# Fitting a nanobody to the KH domain of ribosomal protein uS3

A glutamate projects from a helix of this target, beside a hydrophobic groove and an exposed strand edge. The target was the KH type-2 domain of small ribosomal subunit protein uS3 from Elusimicrobium minutum. All structures and binding effects described here were computed, and none was measured at the bench.

Target sequence: IRELIEERFKMAAISFVGIERAGAFLRINIHTARPGVVIGKKGADIEQLRKDLEKMTGSKTFVNVVEIK

Starting nanobody: QVQLVESGGGVVQPGRSLRLSCAASGSVSSIFTTGWYRQAPGKQRELVASIIASDGSTNYADSVKGRFTISRDNSKNTMYLQMNSLKPEDTAVYYCYARLKRGNTIPIGEGSKYWGQGTQVTVSS

The two are predicted to dock like this:
């Protein structure tokens, strides 16, 4: 899971990715100092990633972009 | 929560222009991203253009670059899509949308966006 996310989002705008898995749920937190860049340029890619992860894991997947200072 | 109302759709000939408007109400200060998706018959809804509220930066689908311009009037809480040089393949229902920021977090995914009712744009000779 982590390797797939890192491969798709090789850009320097992402500081780190938090992955939480509990039972039937998967939560991905994408930490960035520049959320406008990530969402503006990669928003559709992030939504597709969510769908791909649901297919791969069978888990309901939630994705958040989290602004860091 | 936010409510979004589109206007400005219609039927036009190829090569002509239309300007769409999207009026926002409710928790408008929480809007992080706003913009337009479109859905043609039998197709998936696709992003057309977006604008980031904090810095005004814009993104466009490749199919509309150079022809469409997104803009925002913060004093009226209204977003616009200027559509020039319209082509038959631009025919679709156009939806405005918004993403909200909650604290430091912007949720992404199904159910994370607020949508307008849609406005039909038909480009036909």
């Amino acid at each position: 899971i982590r390797e797939l996310i890192e491969e798709r989002f090789k850009m320097a705008a992402i500081s780190f990715v938090g992955i939480e898995r509990a039972g039937a749920f998967l939560r991905i937190n994408i930490h960035t100092a520049r959320p406008g860049v990530v969402i503006g340029k990669k928003g559709a890619d992030i939504e597709q990633l969510r769908k791909d992860l649901e297919k791969m894991t069978g888990s309901k997947t939630f994705v958040n972009v989290v602004e860091i200072k | 929560q936010v409510q979004l109302v589109e206007s400005g759709g219609g039927v036009v000939q190829p090569g002509r222009s239309l300007r769409l408007s999207c009026a926002a109400s409710g928790s408008v200060s929480s809007i992080f991203t706003t913009g337009w998706y479109r859905q043609a018959p039998g197709k998936q809804r696709e992003l057309v253009a977006s604008i980031i509220a904090s810095d005004g930066s814009t993104n466009y689908a490749d199919s509309v670059k150079g022809r469409f311009t997104i803009s925002r009037d913060n004093s009226k809480n209204t977003m616009y899509l200027q559509m020039n040089s319209l082509k038959p393949e631009d025919t679709a229902v156009y939806y405005c949308y918004a993403r909200l920021k909650r604290g430091n977090t912007i949720p992404i995914g199904e159910g994370s966006k607020y949508w307008g009712q849609g406005t039909q744009v038909t480009v036909s000779s």

Numbering is sequential along each chain rather than by antibody convention, and residues belong to the nanobody unless assigned to the target.

In the starting model, the first baseline, CDR3 paired with the target strand: Asn104, Ile106 and Ile108 made backbone hydrogen bonds to target Glu67, Val65 and Val63, respectively. Ile108 sat in the groove, among target Ile39, Ile46, Val63, Val65 and that glutamate, Glu47, which formed salt bridges with the nanobody's Arg99 and Lys113.

## Round 1: p.Arg99Gly, p.Gly109Asp, p.Glu110Gln

These CDR3 edits made predicted binding far weaker, and no reliable pose emerged. Glycine could not replace Arg99's salt bridge to target Glu47, whereas Gly109 and Glu110 had only grazed the target. The lost charge was a plausible cause, though not isolated.

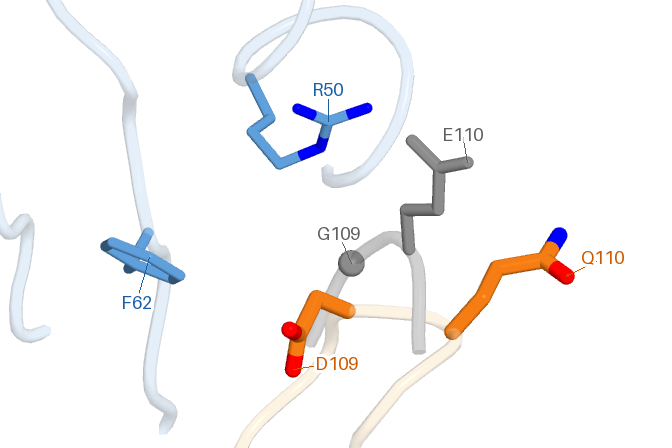
Edits p.Gly109Asp and p.Glu110Gln, with old side chains gray, new ones orange, and target Arg50 and Phe62 blue. Only one of the repeated predictions is pictured each time, with dashes for its possible hydrogen bonds; the text follows the consensus of the predictions, so the two can differ.

## Round 2: p.Pro107Lys, p.Ile108Thr, p.Gly109Phe, p.Glu110Gln

Rewriting this CDR3 stretch sharply reduced predicted binding and left the pose uncertain. Of the replaced residues, only Ile108 had been firmly engaged, and a smaller, polar threonine probably suited its greasy groove poorly.

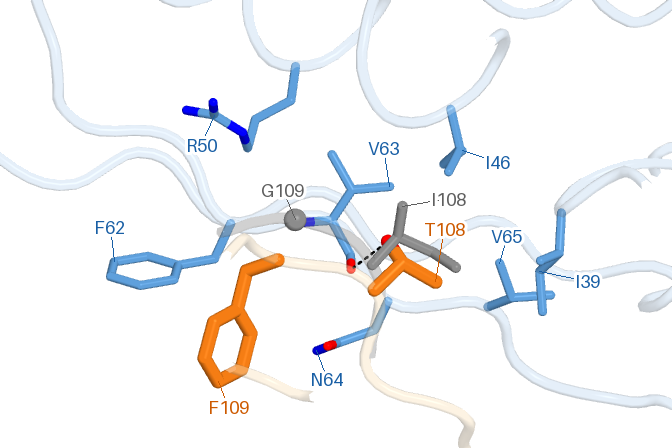
Edits p.Ile108Thr and p.Gly109Phe with target Ile39, Ile46, Phe62 and Val63.

## Round 3: p.Arg99His, p.Ile106Met, p.Ile108Ala

Predicted binding was far weaker with this trio, and the nanobody could not be placed confidently. Arg99's salt bridge and both isoleucines' packing against target Ile39 were at stake together, so the blame could not be divided.

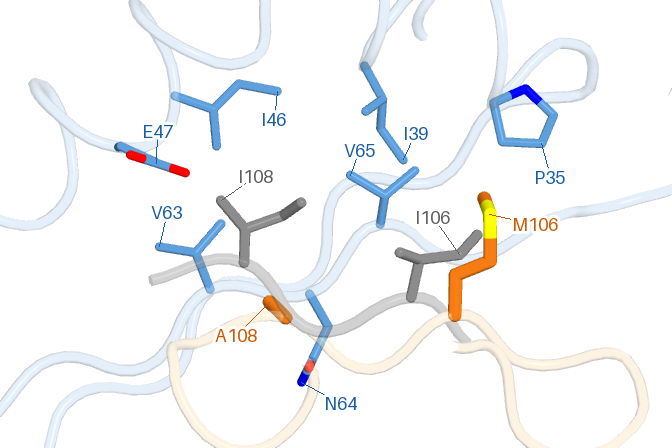
Edits p.Ile108Ala and p.Ile106Met, overlaid on the baseline pose, with target Ile39, Ile46 and Val65.

## Round 4: p.Asn104Leu, p.Pro107Leu, p.Gly109Thr

This set greatly reduced predicted binding, yielding no convincing complex. The old contacts offered little explanation: Asn104 had bonded through its backbone, and the others scarcely met the target. Replacing proline and glycine may have altered the loop's shape.

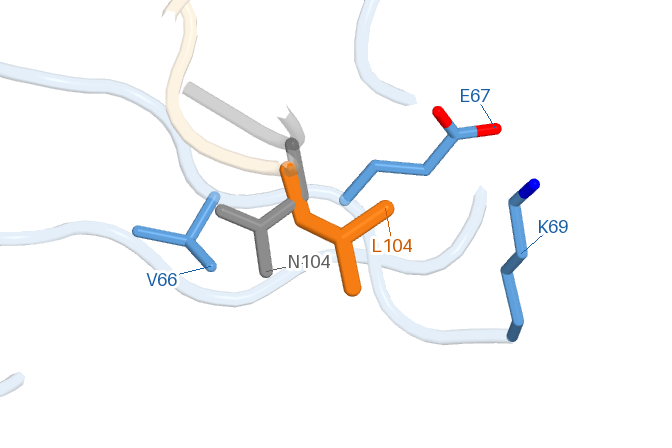
Edit p.Asn104Leu with target Val66, Glu67 and Lys69.

## Round 5: p.Ile52Phe, p.Lys101Phe, p.Asn104Asp, p.Glu110Pro

Together these gave much weaker predicted binding and an unresolved pose. Ile52 in CDR2 had rested on target Gly36, where phenylalanine might be crowded. Lys101's salt bridge to target Glu67 was also removed, and Asp104 might have repelled that same glutamate.

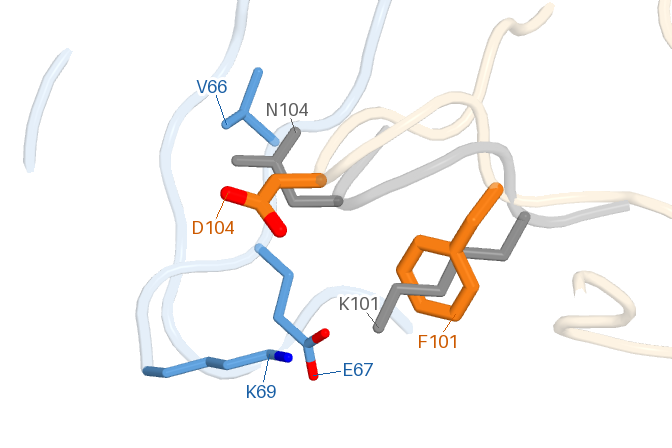
Edits p.Asn104Asp and p.Lys101Phe with target Val66, Glu67 and Lys69.

## Round 6: p.Thr33Asp, p.Gly109Tyr

Predicted binding was reduced by this pair. In CDR1, Asp33 only brushed target Ile39, as threonine had, while Tyr109 skimmed target Arg50 and Phe62. Asn104 gained packing on target Glu67, but Ile108 lost target Val65, suggesting a looser fit in the groove.

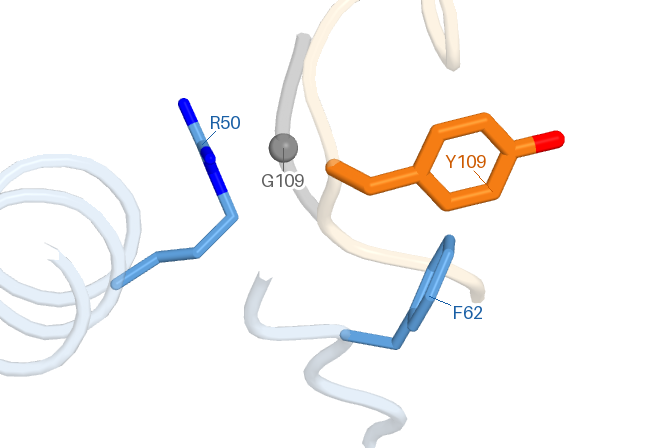
Edit p.Gly109Tyr with target Arg50 and Phe62.

## Round 7: p.Asn59Glu, p.Asn104Leu, p.Thr105Tyr

This combination weakened predicted binding. Position 59 in CDR2 traded a hydrogen bond to the backbone of target Gly40 for packing on target Lys41 and Lys42. Leu104 kept its backbone pairing and reached target Lys69, and Tyr105 added target Val66. Lys101 let go of target Glu67, however, and the lost polar interactions perhaps outweighed the new packing.

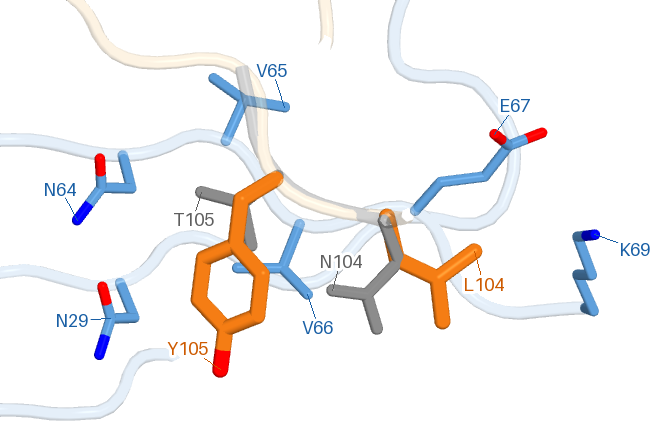
Edits p.Asn104Leu and p.Thr105Tyr with target Asn64, Val66, Glu67 and Lys69.

## Round 8: p.Thr33Ser, p.Thr105Ile, p.Pro107Arg, p.Gly109Tyr

Predicted binding was essentially unchanged, so the starting design remained the baseline. Ile105 reached target Val66 and Tyr109 settled on target Phe62, but Ile108 lost packing on target Ile39 and Val65, as did Lys101 on target Glu67. Gains and losses apparently cancelled.

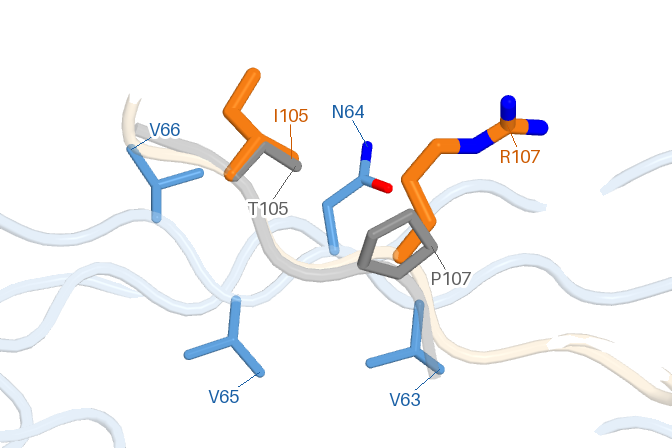
Edits p.Thr105Ile and p.Pro107Arg with target Val63 through Val66.

## Round 9: p.Ser54Arg, p.Asn59Tyr

These CDR2 edits improved predicted binding, and both entered the baseline. Where serine had made no lasting contact, Arg54 formed a salt bridge with target Glu67. Tyr59 replaced asparagine's hydrogen bond with packing on target Gly40 and Lys41; glycine leaves backbone exposed for a ring to lie against. Either edit, or both, could have supplied the gain.

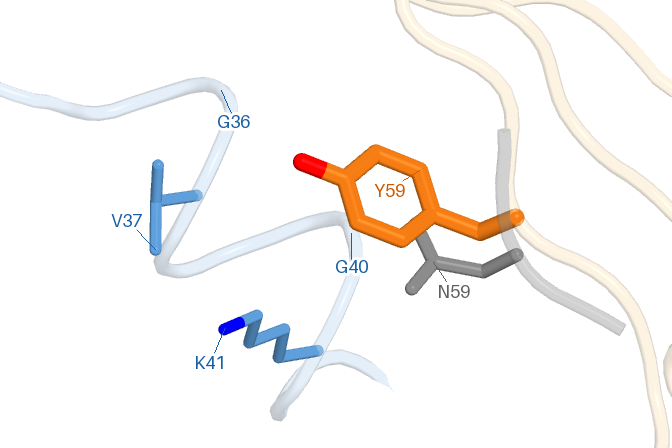
Edit p.Asn59Tyr with target Gly36, Val37, Gly40 and Lys41.

## Round 10: p.Thr33Ser, p.Tyr59Asn, p.Pro107Ile

Against the new baseline, predicted binding was far weaker. Asn59 still lay on target Gly40 and Lys41, Ser33 lost only a glancing contact, and Ile107 stayed as peripheral as proline. Losing the ring may have mattered, but the contacts did not explain so large a drop.

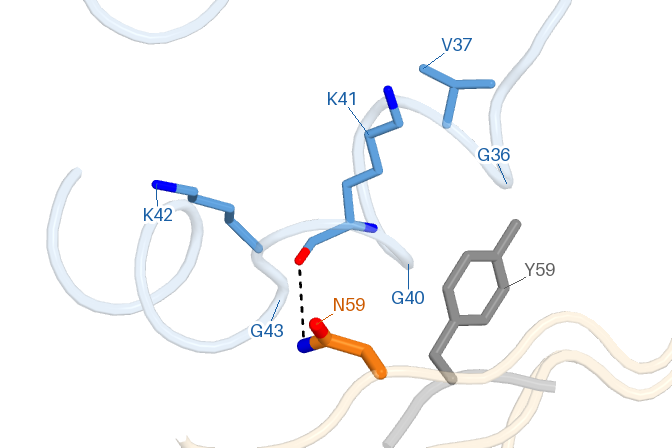
Edit p.Tyr59Asn with target Gly36, Gly40, Lys41 and Lys42.

## Round 11: p.Thr105Ser, p.Ile106Asn

These neighbouring edits severely reduced predicted binding, with no trustworthy pose. Thr105 had leaned on target Asn64, and in this baseline Ile106 covered target Ile39 and Val65. Asparagine probably made a poor substitute on that nonpolar surface, where burying an amide is costly.

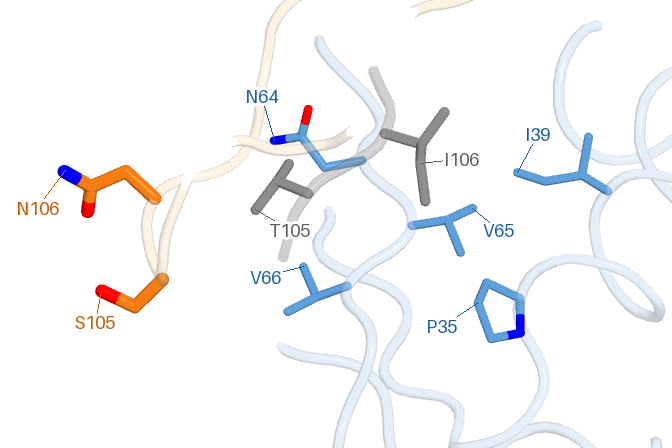
Edits p.Ile106Asn and p.Thr105Ser, overlaid on the baseline pose, with target Ile39, Asn64 and Val65.

## Round 12: p.Phe32Leu, p.Asn104Val, p.Lys113Arg

Much weaker predicted binding followed these edits, and the docking was unreliable. Phe32 in CDR1 had spanned target Pro35, Gly36 and Ile39, a patch that leucine might cover less well. Val104 and Arg113 could in principle retain the backbone bond and salt bridge, but neither was tested alone.

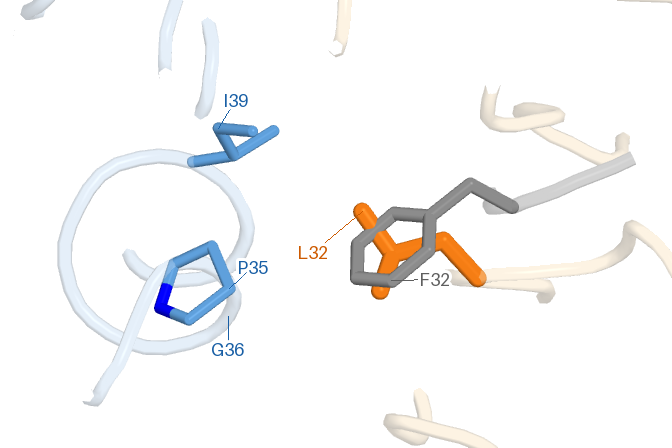
Edit p.Phe32Leu with target Pro35, Gly36 and Ile39.

## Round 13: p.Thr105Val, p.Gly109Tyr

The pair reduced predicted binding. Val105 added target Val66 and Tyr109 met target Phe62, but Tyr59 slipped off target Gly40. Ile108 also lost target Val65, as in rounds 6 and 8, hinting that tyrosine next door shifted the isoleucine in its groove.

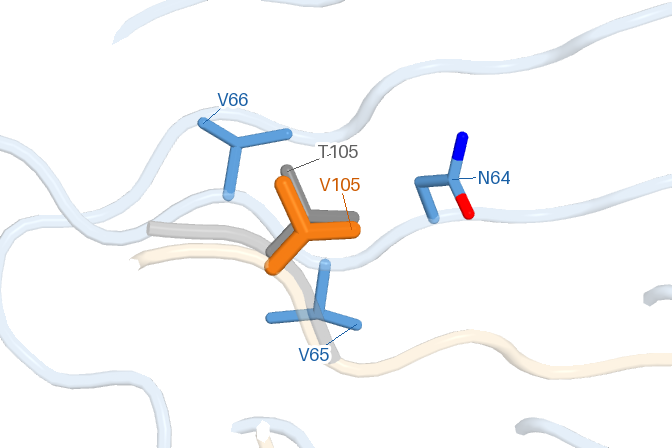
Edit p.Thr105Val with target Asn64, Val65 and Val66.

## Round 14: p.Thr34Met, p.Thr105Val, p.Ile108Phe, p.Gly109Tyr

Predicted binding was stronger, and all four edits were carried forward. Phe108 kept isoleucine's contacts, including target Val65, and reached target Gly43, while Tyr109 lay against target Phe62. Val105 stayed on target Asn64. Hydrogen bonds appeared from Tyr37 to target Glu47 and from Asn104 to the backbone of target Glu67.

Only p.Thr34Met and p.Ile108Phe separated this variant from the previous one. Since Met34 made no steady target contact, better filling of the groove was the likelier explanation, although an indirect effect of methionine remained possible.

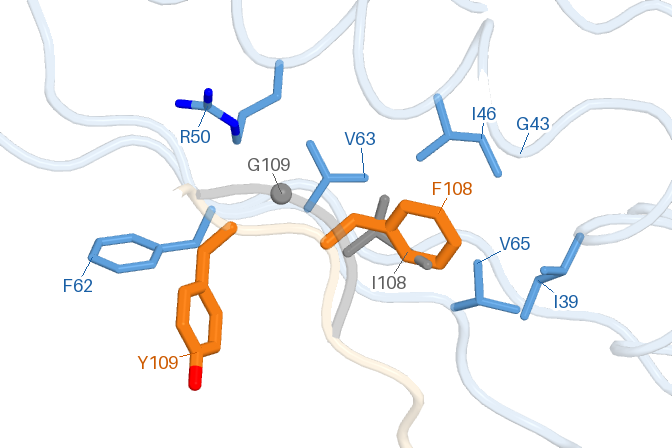
Edits p.Ile108Phe and p.Gly109Tyr with target Ile39, Gly43, Ile46, Phe62 and Val65.

## Round 15: p.Tyr59Asp, p.Asn104Arg

With these edits, predicted binding was weaker. Asp59 hardly reached target Gly40 and lost target Lys41, while Ile52 moved from target Gly36 to Gly40. Arg104 preserved backbone pairing and packing with target Glu67, but not asparagine's additional hydrogen bond. Either site could have contributed.

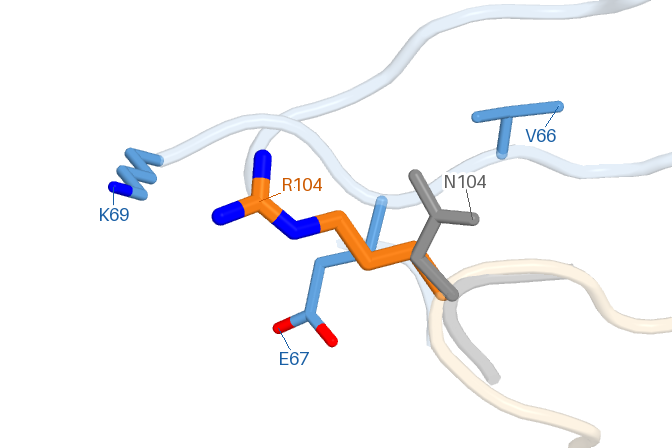
Edit p.Asn104Arg with target Val66, Glu67 and Lys69.

## Round 16: p.Lys101Arg, p.Pro107Thr, p.Lys113Arg

This CDR3 set improved predicted binding and was kept. Thr107 hydrogen-bonded to target Asn64, which proline had merely brushed, and Arg113 added packing to the salt bridge with target Glu47. Val105 also reached target Val66. These gains apparently outweighed the losses: Arg101 gave up lysine's salt bridge to target Glu67, Tyr37 its bond to target Glu47, and Ile106 its packing on target Val65.

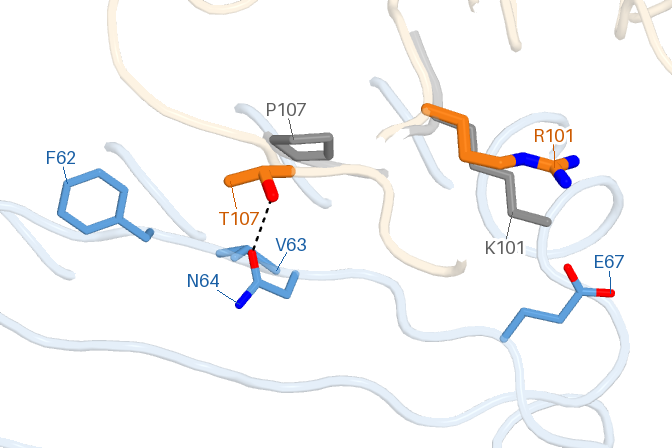
Edits p.Pro107Thr and p.Lys101Arg with target Phe62, Val63, Asn64 and Glu67.

## The combined edits

The round 16 design was the best overall, with a confidently modelled interface and far stronger predicted binding than the start. It carried p.Thr34Met, p.Ser54Arg, p.Asn59Tyr, p.Lys101Arg, p.Thr105Val, p.Pro107Thr, p.Ile108Phe, p.Gly109Tyr and p.Lys113Arg.

Final nanobody: QVQLVESGGGVVQPGRSLRLSCAASGSVSSIFTMGWYRQAPGKQRELVASIIARDGSTYYADSVKGRFTISRDNSKNTMYLQMNSLKPEDTAVYYCYARLRRGNVITFYEGSRYWGQGTQVTVSS

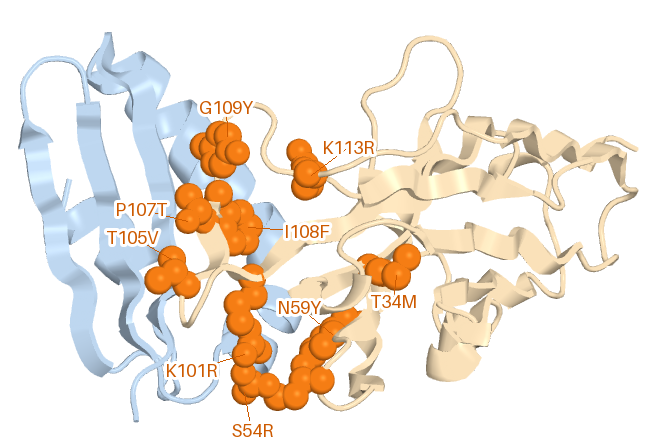
The final complex, with the target pale blue, the nanobody pale orange and side chains that differ from the start as orange spheres.

## What this target wants from a binder

The predictions favored a CDR3 paired with the target strand through positions 104, 106 and 108, with isoleucine at 106 and a large hydrophobic side chain at 108. The best combination flanked Phe108 with a hydrogen-bonding threonine facing target Asn64 and a tyrosine on target Phe62, and placed Val105 against target Val66.

Around that core, they favored aromatic rings at 32 and 59 over the target's glycine-rich stretch, and positive charges at 99 and 113 for target Glu47 and at 54 for target Glu67.

They disfavored variants with small or polar residues at 106 or 108, without Arg99, or stripped of the ring at 32 or 59, although these changes always came with others. Extra packing at the rim brought no predicted gain when position 108 lost contact in the groove.